# A nanobody against a DUF3764 domain-containing protein

Target, a DUF3764 domain-containing protein or one domain of it: MAVTFVVNYEVKDFNIWKERFESNSENRDKAGIKATPYREIQDSNKVYVIGQAPSVEILQGMFGNPKFVELMKQAGVISEPNVVLLQNS

Starting nanobody: QVQLVESGGGLVQAGGSLRLSCAASGRTESILYMGWFRQAPGKERDIVAAISSSGDTPYYADSVKGRFTISRDNAKNTVYLQMNSLKPEDTAVYYCNAYLFLGRPQRLGDSWGQGTQVTVSS

Predicted structure:
């Protein structure tokens, strides 16, 4: 069942993080994951990624990929991500 | 709440082998992957190897590929790192790591063991 997700965290520098996020688009495409980055209006280093995955299992496979986690930390993610999973109403 | 207990470190000559173990206890159902990181003096902690809870595909840093093997015993919630053909540059404190959901609200984060010293003499 397709899932909508909202993930948020803090980054050291949004512009550096966004460049890295965009460079990872091929890996998301291979998994069928669509994701759009946003930033808080009043705090440009608080990032929200909103998107869709074909299933919870596919999304958890990305979160559970150690290479992906290390790439995000290297992109400047400095807080523990909060995760909200949503279904169609 | 996950507790990680490492064992198996020590002193070994170059070319030798060691096997590290890490037992996980507590809320282990939240674990997405377990692995090993290492930290040499004055360096940042770097990933060495990791394996997902399913055990399907291990990950290795380039510097250890072909020499180190990570494996998992799901019945014991334990991961192992077999380290062969050890080199002096492998000298570091090795930390067991788990990446997991941490609570409510749901967060993704790391849990760490206390570390075990591996020293490879030339």
């Amino acid at each position: 069942m397709a899932v909508t997700f909202v993930v948020n965290y803090e980054v050291k520098d949004f512009n550096i993080w966004k460049e890295r996020f965009e460079s990872n688009s091929e890996n998301r495409d291979k998994a069928g994951i669509k994701a759009t980055p946003y930033r808080e209006i009043q705090d440009s280093n608080k990032v929200y990624v909103i998107g869709q995955a074909p299933s919870v299992e596919i999304l958890q496979g990305m979160f559970g990929n150690p290479k992906f986690v290390e790439l995000m930390k290297q992109a400047g993610v400095i807080s523990e991500p909060n995760v909200v999973l949503l279904q169609n109403s | 709440q996950v507790q990680l207990v490492e064992s198996g470190g020590g002193l070994v000559q170059a070319g030798g082998s060691l096997r590290l173990s890490c037992a996980a206890s507590g809320r282990t159902e939240s674990i997405l992957y377990m692995g090993w990181f290492r930290q040499a003096p004055g360096k940042e902690r770097d990933i060495v190897a990791a394996i997902s809870s399913s055990g399907d595909t291990p990950y290795y840093a380039d510097s250890v590929k072909g020499r180190f093997t990570i494996s998992r015993d799901n019945a014991k919630n334990t991961v192992y790192l077999q380290m062969n053909s050890l080199k002096p540059e492998d000298t570091a404190v090795y930390y067991c790591n788990a990446y997991l959901f941490l609570g409510r609200p749901q967060r993704l984060g790391d849990s760490w063991g206390q570390g075990t010293q591996v020293t490879v003499s030339s």

The target site combined a helical surface, including Phe63, Pro66, Val69 and Lys73, with a loop at Glu80 and Pro81 leading into a strand at Asn82 and Val83. Numbering is sequential along each chain, not by an antibody scheme, and every mutation is in the nanobody. All structures and binding effects were computed rather than measured.

## CDR3 at the target's loop and strand

The first mutant, Leu108Glu, replaced a CDR3 leucine that lay against the target's Phe63, Pro81 and Val83 and hydrogen-bonded to Pro81 backbone to backbone. Benchmarked against the starting design, it ranked far lower for predicted binding. No reliable pose emerged, probably because a carboxylate is costly to bury in a hydrophobic patch.

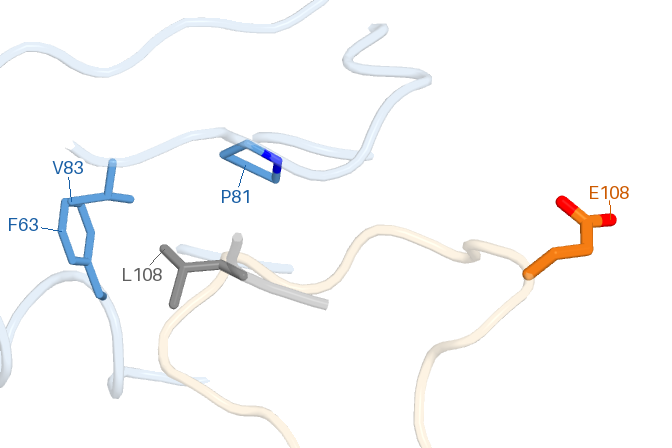
Leu108Glu, overlaid on the earlier pose by target Phe63, Pro81 and Val83, with the old side chain gray, the new orange and target residues blue. Only one of the repeated predictions is pictured each time, with dashes for its possible hydrogen bonds; some don't hold up in repeat predictions, and the text doesn't count them.

Arg107Met changed the neighbor, which rested on target Glu80 and Asn82 and formed a salt bridge with Glu80. With it present, the predicted hold loosened sharply. The pose became uncertain, suggesting that methionine's length could not substitute for the charge.

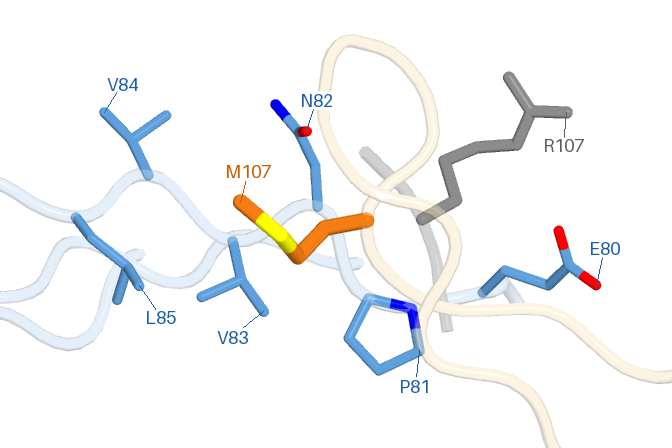
Arg107Met beside target residues Glu80 through Leu85.

## CDR1 and CDR3 at the helical surface

Tyr33Ser removed a CDR1 ring that covered target Gly64, Asn65, Pro66 and Val69. When introduced, it improved predicted binding, and this mutant became the current lead. Serine only grazed Gly64, but the binder's Phe101 gained target Gln60 and Leu85, while its Ile47 lost target Glu70 and its Asp110 lost a salt bridge to target Lys73. Removing the ring may have let the nanobody settle differently.

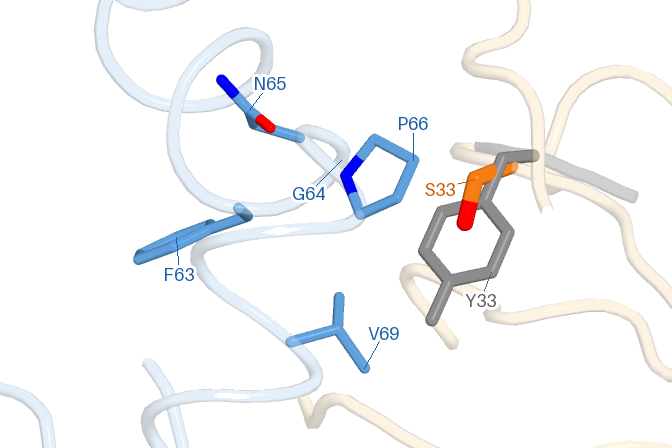
Tyr33Ser with target Phe63, Gly64, Asn65, Pro66 and Val69.

Gly103Arg added a side chain at a CDR3 position with no steady target contact. The prediction placed it above the current lead, and it was kept. The arginine merely brushed target Gln60, so contacts did not explain the gain.

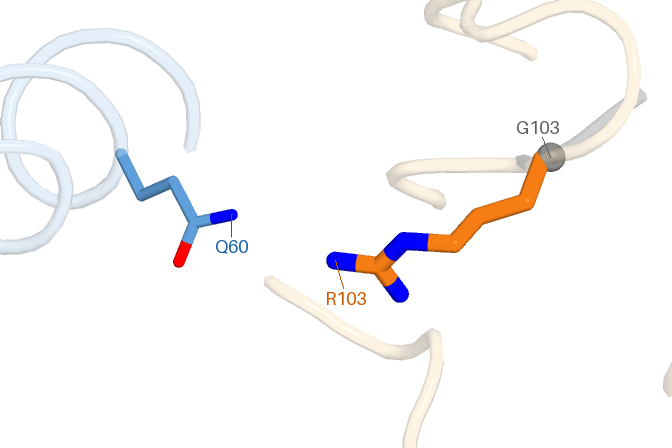
Gly103Arg near target Gln60.

Ser33Met lengthened the residue that grazed target Gly64. Carrying it, the binder was about unchanged in predicted binding, and serine stayed. Methionine reached target Gly64, Pro66 and Val69, and binder Phe37 met target Lys73, but Phe101 lost target Gln60. Since both a small and a flexible residue served, tyrosine's drawback was perhaps its rigid bulk.

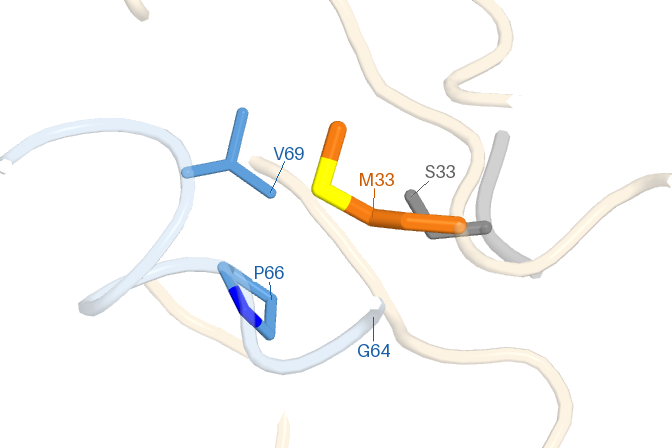
Ser33Met with target Gly64, Pro66 and Val69.

## Along CDR3 and out to CDR2

Asp110Tyr replaced a CDR3 aspartate that now made only glancing contact with target Glu80. On introducing it, we saw much looser predicted binding. Tyrosine did settle on target Val69, but that apparently failed to repay the lost charge or added bulk.

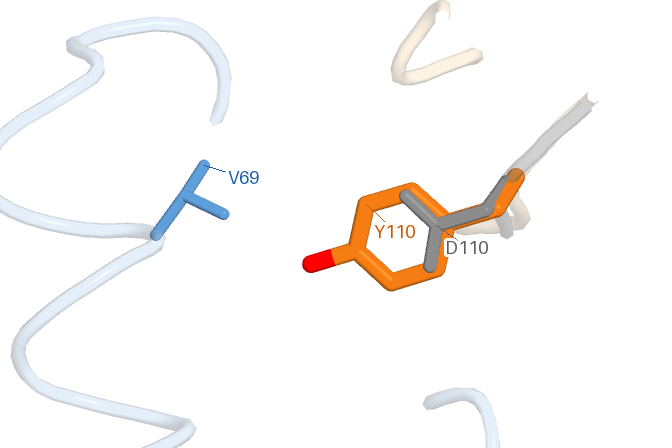
Asp110Tyr near target Val69.

Tyr99Arg exchanged a CDR3 ring resting on target Val69. Against the current lead, it ranked far lower for predicted binding. Arginine still reached Val69, while binder Gln106 stopped packing against target Val83. A charged group probably suited this nonpolar spot less than a ring.

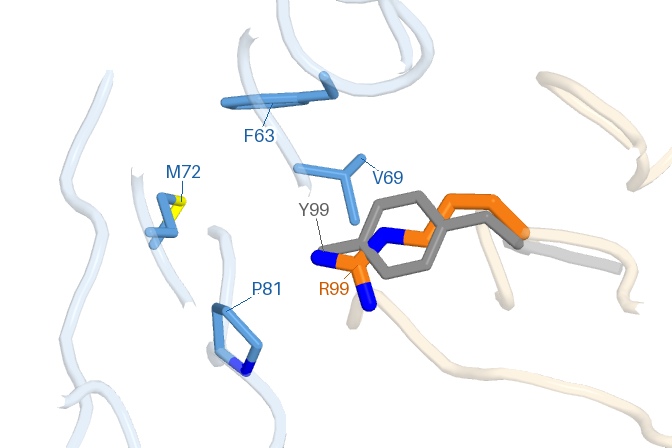
Tyr99Arg among target Phe63, Val69, Met72 and Pro81.

Gly109Phe altered a glycine that skimmed target Glu80. With phenylalanine there, the modelled grip weakened greatly. No dependable pose was found; the loop may need glycine's flexibility or small size here.

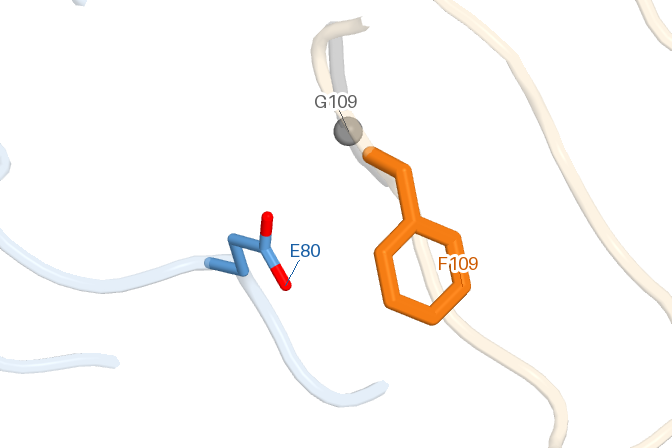
Gly109Phe beside target Glu80.

Thr57Ser + Gln106Gly changed a CDR2 threonine with no steady contact and a glutamine that both leaned on target Val83 and made a backbone hydrogen bond to it. Together they improved predicted binding, and both entered the current lead. Ser57 stayed clear of the target, Gly106 kept the backbone bond, and binder Arg107 gained packing on target Glu80 and a hydrogen bond to Asn82. Glycine may have eased the fit along the strand, though neither mutation was tested alone.

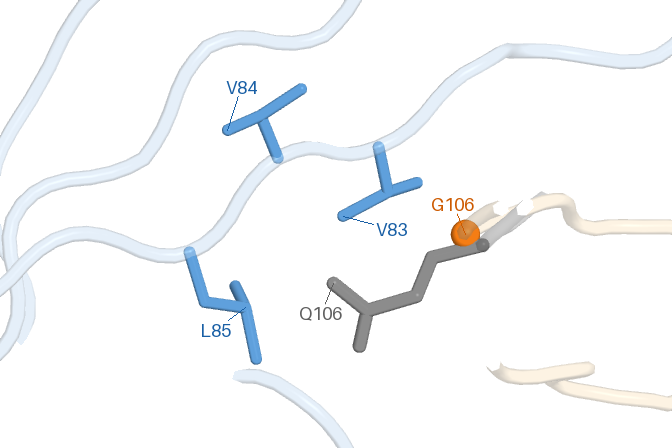
Gln106Gly beside target Val83, Val84 and Leu85.

Leu108Val + Gly109His changed the leucine on target Phe63, Pro81 and Val83 and the glycine near Glu80. The calculation placed the pair far below the current lead. Valine kept Phe63, Pro81 and the backbone bond but lost Val83, and histidine packed against and hydrogen-bonded to Glu80. Binder Tyr99 gained target Phe63, while Arg107 lost its bond to target Asn82. Either the shorter anchor or the loss of glycine could have been responsible.

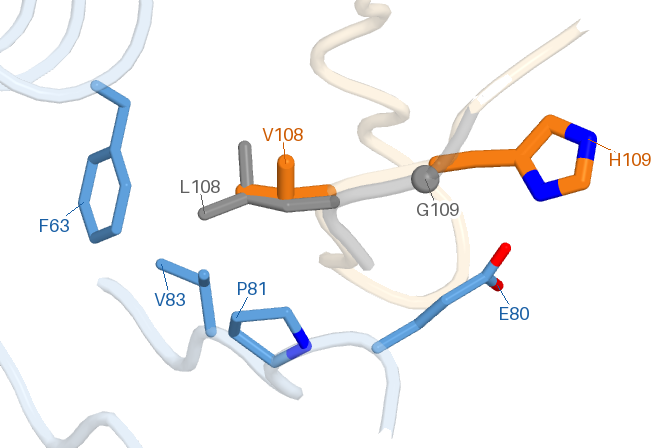
Leu108Val + Gly109His with target Phe63, Glu80, Pro81 and Val83.

Asp110Tyr was tried again, now that the aspartate formed a salt bridge with target Lys73. Carrying it, the binder was impaired in predicted binding relative to the current lead. Tyrosine only skirted target Val69 and Glu80, and binder Leu32 picked up target Gln60. The lost ion pair may have contributed, but the mutation had also fared poorly without one to lose.

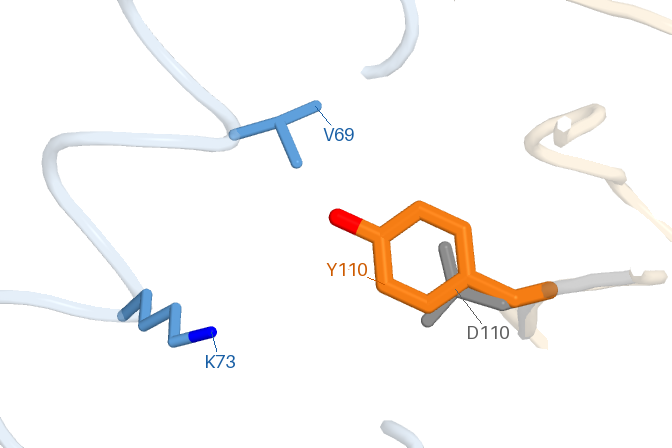
Asp110Tyr with target Val69 and Lys73.

Tyr99Arg also returned, again replacing the ring on target Val69. Here we saw looser predicted binding. Arginine kept Val69, binder Leu32 gained target Gln60, and binder Ser33 packed on target Gly64 and hydrogen-bonded to its backbone. These additions seemingly did not offset placing a charge on a hydrophobic surface.

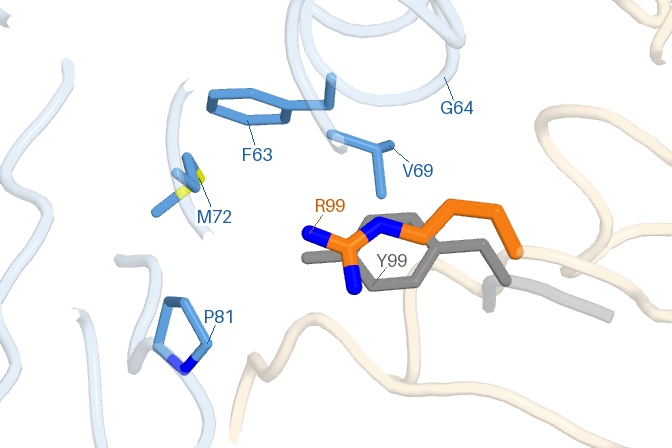
Tyr99Arg with target Phe63, Gly64, Val69, Met72 and Pro81.

Arg104Glu + Asp110Tyr reversed a CDR3 charge with no steady partner and removed the salt bridge to target Lys73. Benchmarked against the current lead, the mutant ranked far lower for predicted binding. It had no trustworthy pose. The drop exceeded that for Asp110Tyr alone in this background, hinting that Arg104Glu added a penalty of its own.

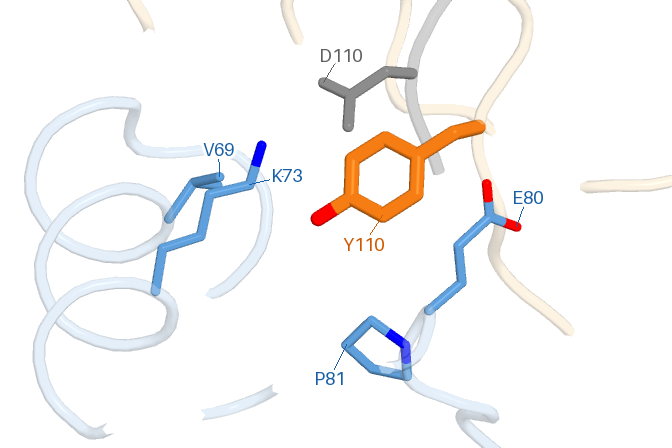
Asp110Tyr near target Val69, Lys73, Glu80 and Pro81.

## The three loops across helix and strand

Ala50Phe enlarged a CDR2 residue sitting against target Pro66. With it in place, the predicted hold loosened greatly. Phenylalanine still met Pro66, but binder Arg107 lost its packing on target Glu80, as though the ring had nudged the nanobody out of position.

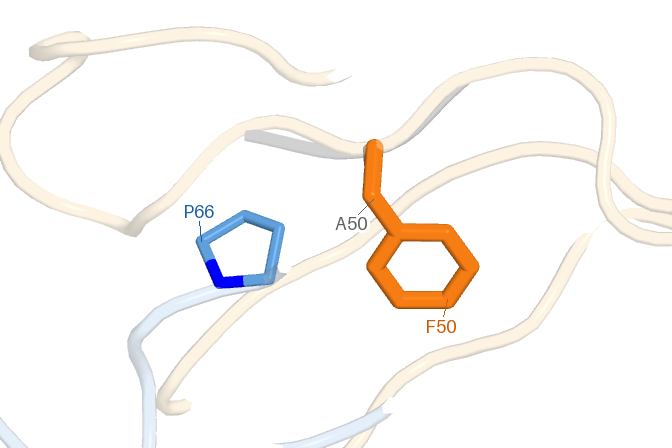
Ala50Phe against target Pro66.

Leu32Ser + Leu108Tyr changed a CDR1 leucine on target Phe63 and Gly64 and the CDR3 leucine on Phe63, Pro81 and Val83. The pair severely impaired predicted binding. No convincing pose remained. Serine may have covered too little of Phe63, or tyrosine may have crowded the patch; the two effects could not be separated.

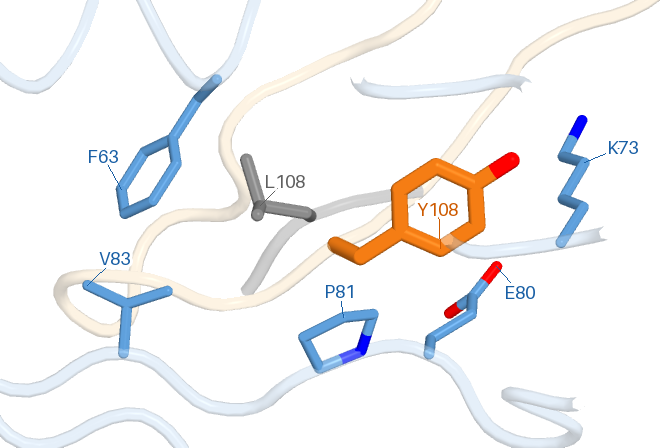
Leu108Tyr, overlaid on the earlier pose by target Phe63, Lys73, Glu80, Pro81 and Val83.

Tyr59Leu replaced a CDR2 ring lying on target Pro66 and Lys67. The prediction put it above the current lead, and it was carried forward. Leucine kept Pro66 and traded Lys67 for Glu70, which binder Ile47 also regained, although Arg107 lost its hydrogen bond to target Asn82. The smaller hydrophobe probably let this face sit closer to the helix.

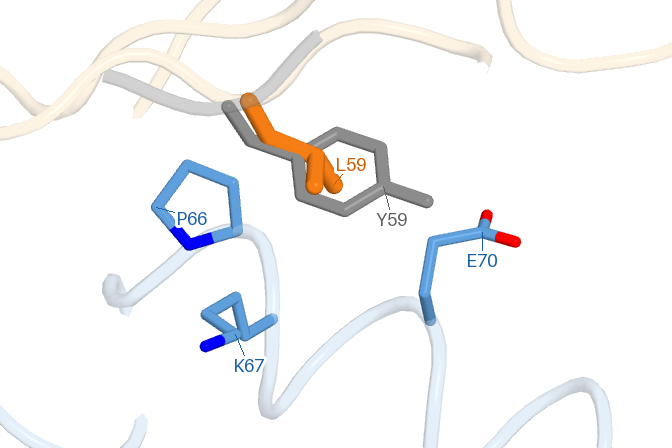
Tyr59Leu with target Pro66, Lys67 and Glu70.

Gly106Lys restored a side chain to the residue whose backbone bonded to target Val83. Carrying it, the binder was greatly impaired in predicted binding. The bond survived, so contacts offered no explanation, though a preference for glycine would also fit the earlier Gln106Gly pairing.

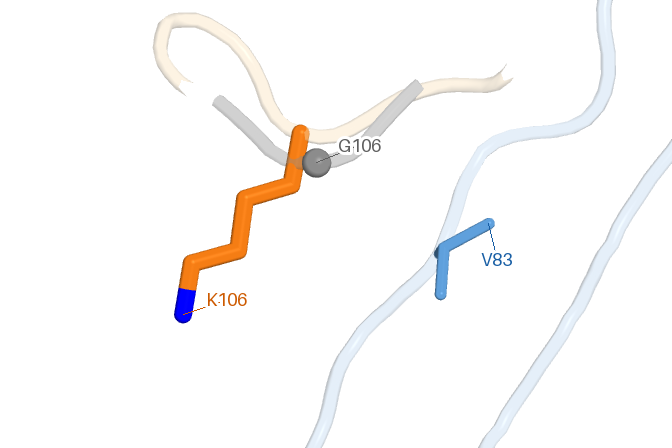
Gly106Lys beside target Val83.

Asp110Tyr was then made where the aspartate only lightly touched target Lys73 and Glu80. On introducing it, we saw looser predicted binding. Tyrosine brushed target Val69, Lys73 and Glu80, and binder Leu32 gained target Gln60. With no salt bridge at stake, the ring itself seemed a poor fit between these charged residues.

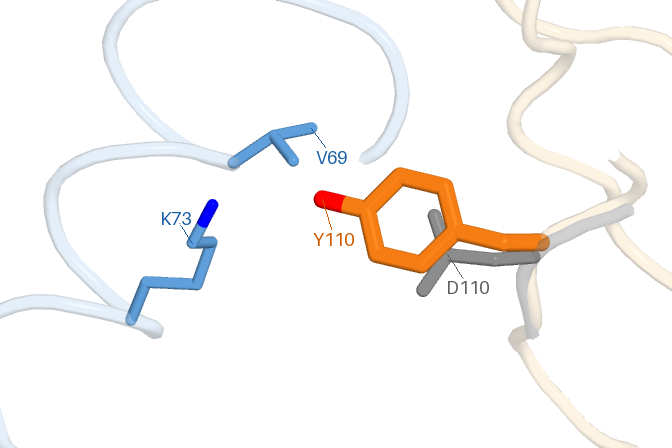
Asp110Tyr near target Val69 and Lys73.

## What this target wants

The best design carried Tyr33Ser + Thr57Ser + Tyr59Leu + Gly103Arg + Gln106Gly. It ranked far above the start for predicted binding, with a confidently modelled interface.

Final nanobody: QVQLVESGGGLVQAGGSLRLSCAASGRTESILSMGWFRQAPGKERDIVAAISSSGDSPLYADSVKGRFTISRDNAKNTVYLQMNSLKPEDTAVYYCNAYLFLRRPGRLGDSWGQGTQVTVSS

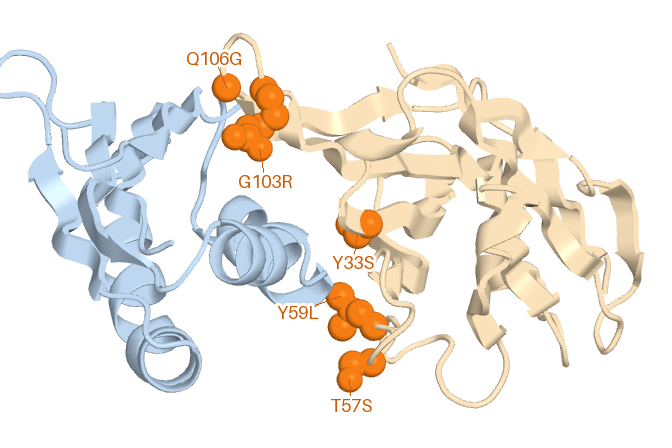
The final complex, with the target pale blue, the binder pale orange and side chains that differ from the start as orange spheres.

The predictions favored a CDR3 held to the target's loop and strand by backbone hydrogen bonds, from binder 106 to target Val83 and from binder 108 to target Pro81. Along it they favored glycine at 106 and 109, arginine at 107 to pair with target Glu80, and leucine at 108 to cover target Phe63, Pro81 and Val83. Binder Phe101, never varied, extended this patch to target Gln60 and Leu85.

On the helical side, they favored tyrosine at 99 over target Val69, alanine at 50 and leucine at 59 against target Pro66, and serine or methionine at 33. Binder Leu32 on target Phe63 and Ile47 on target Glu70 completed the surface, and Arg103 helped for unclear reasons.

They disfavored charge at binder positions 99 and 108, lysine at 106, loss of Arg107, and aromatic rings at 33, 50, 59, 109 and 110. Extra contacts alone were a poor guide: the modelled interface preferred compact side chains around a few well-matched anchors.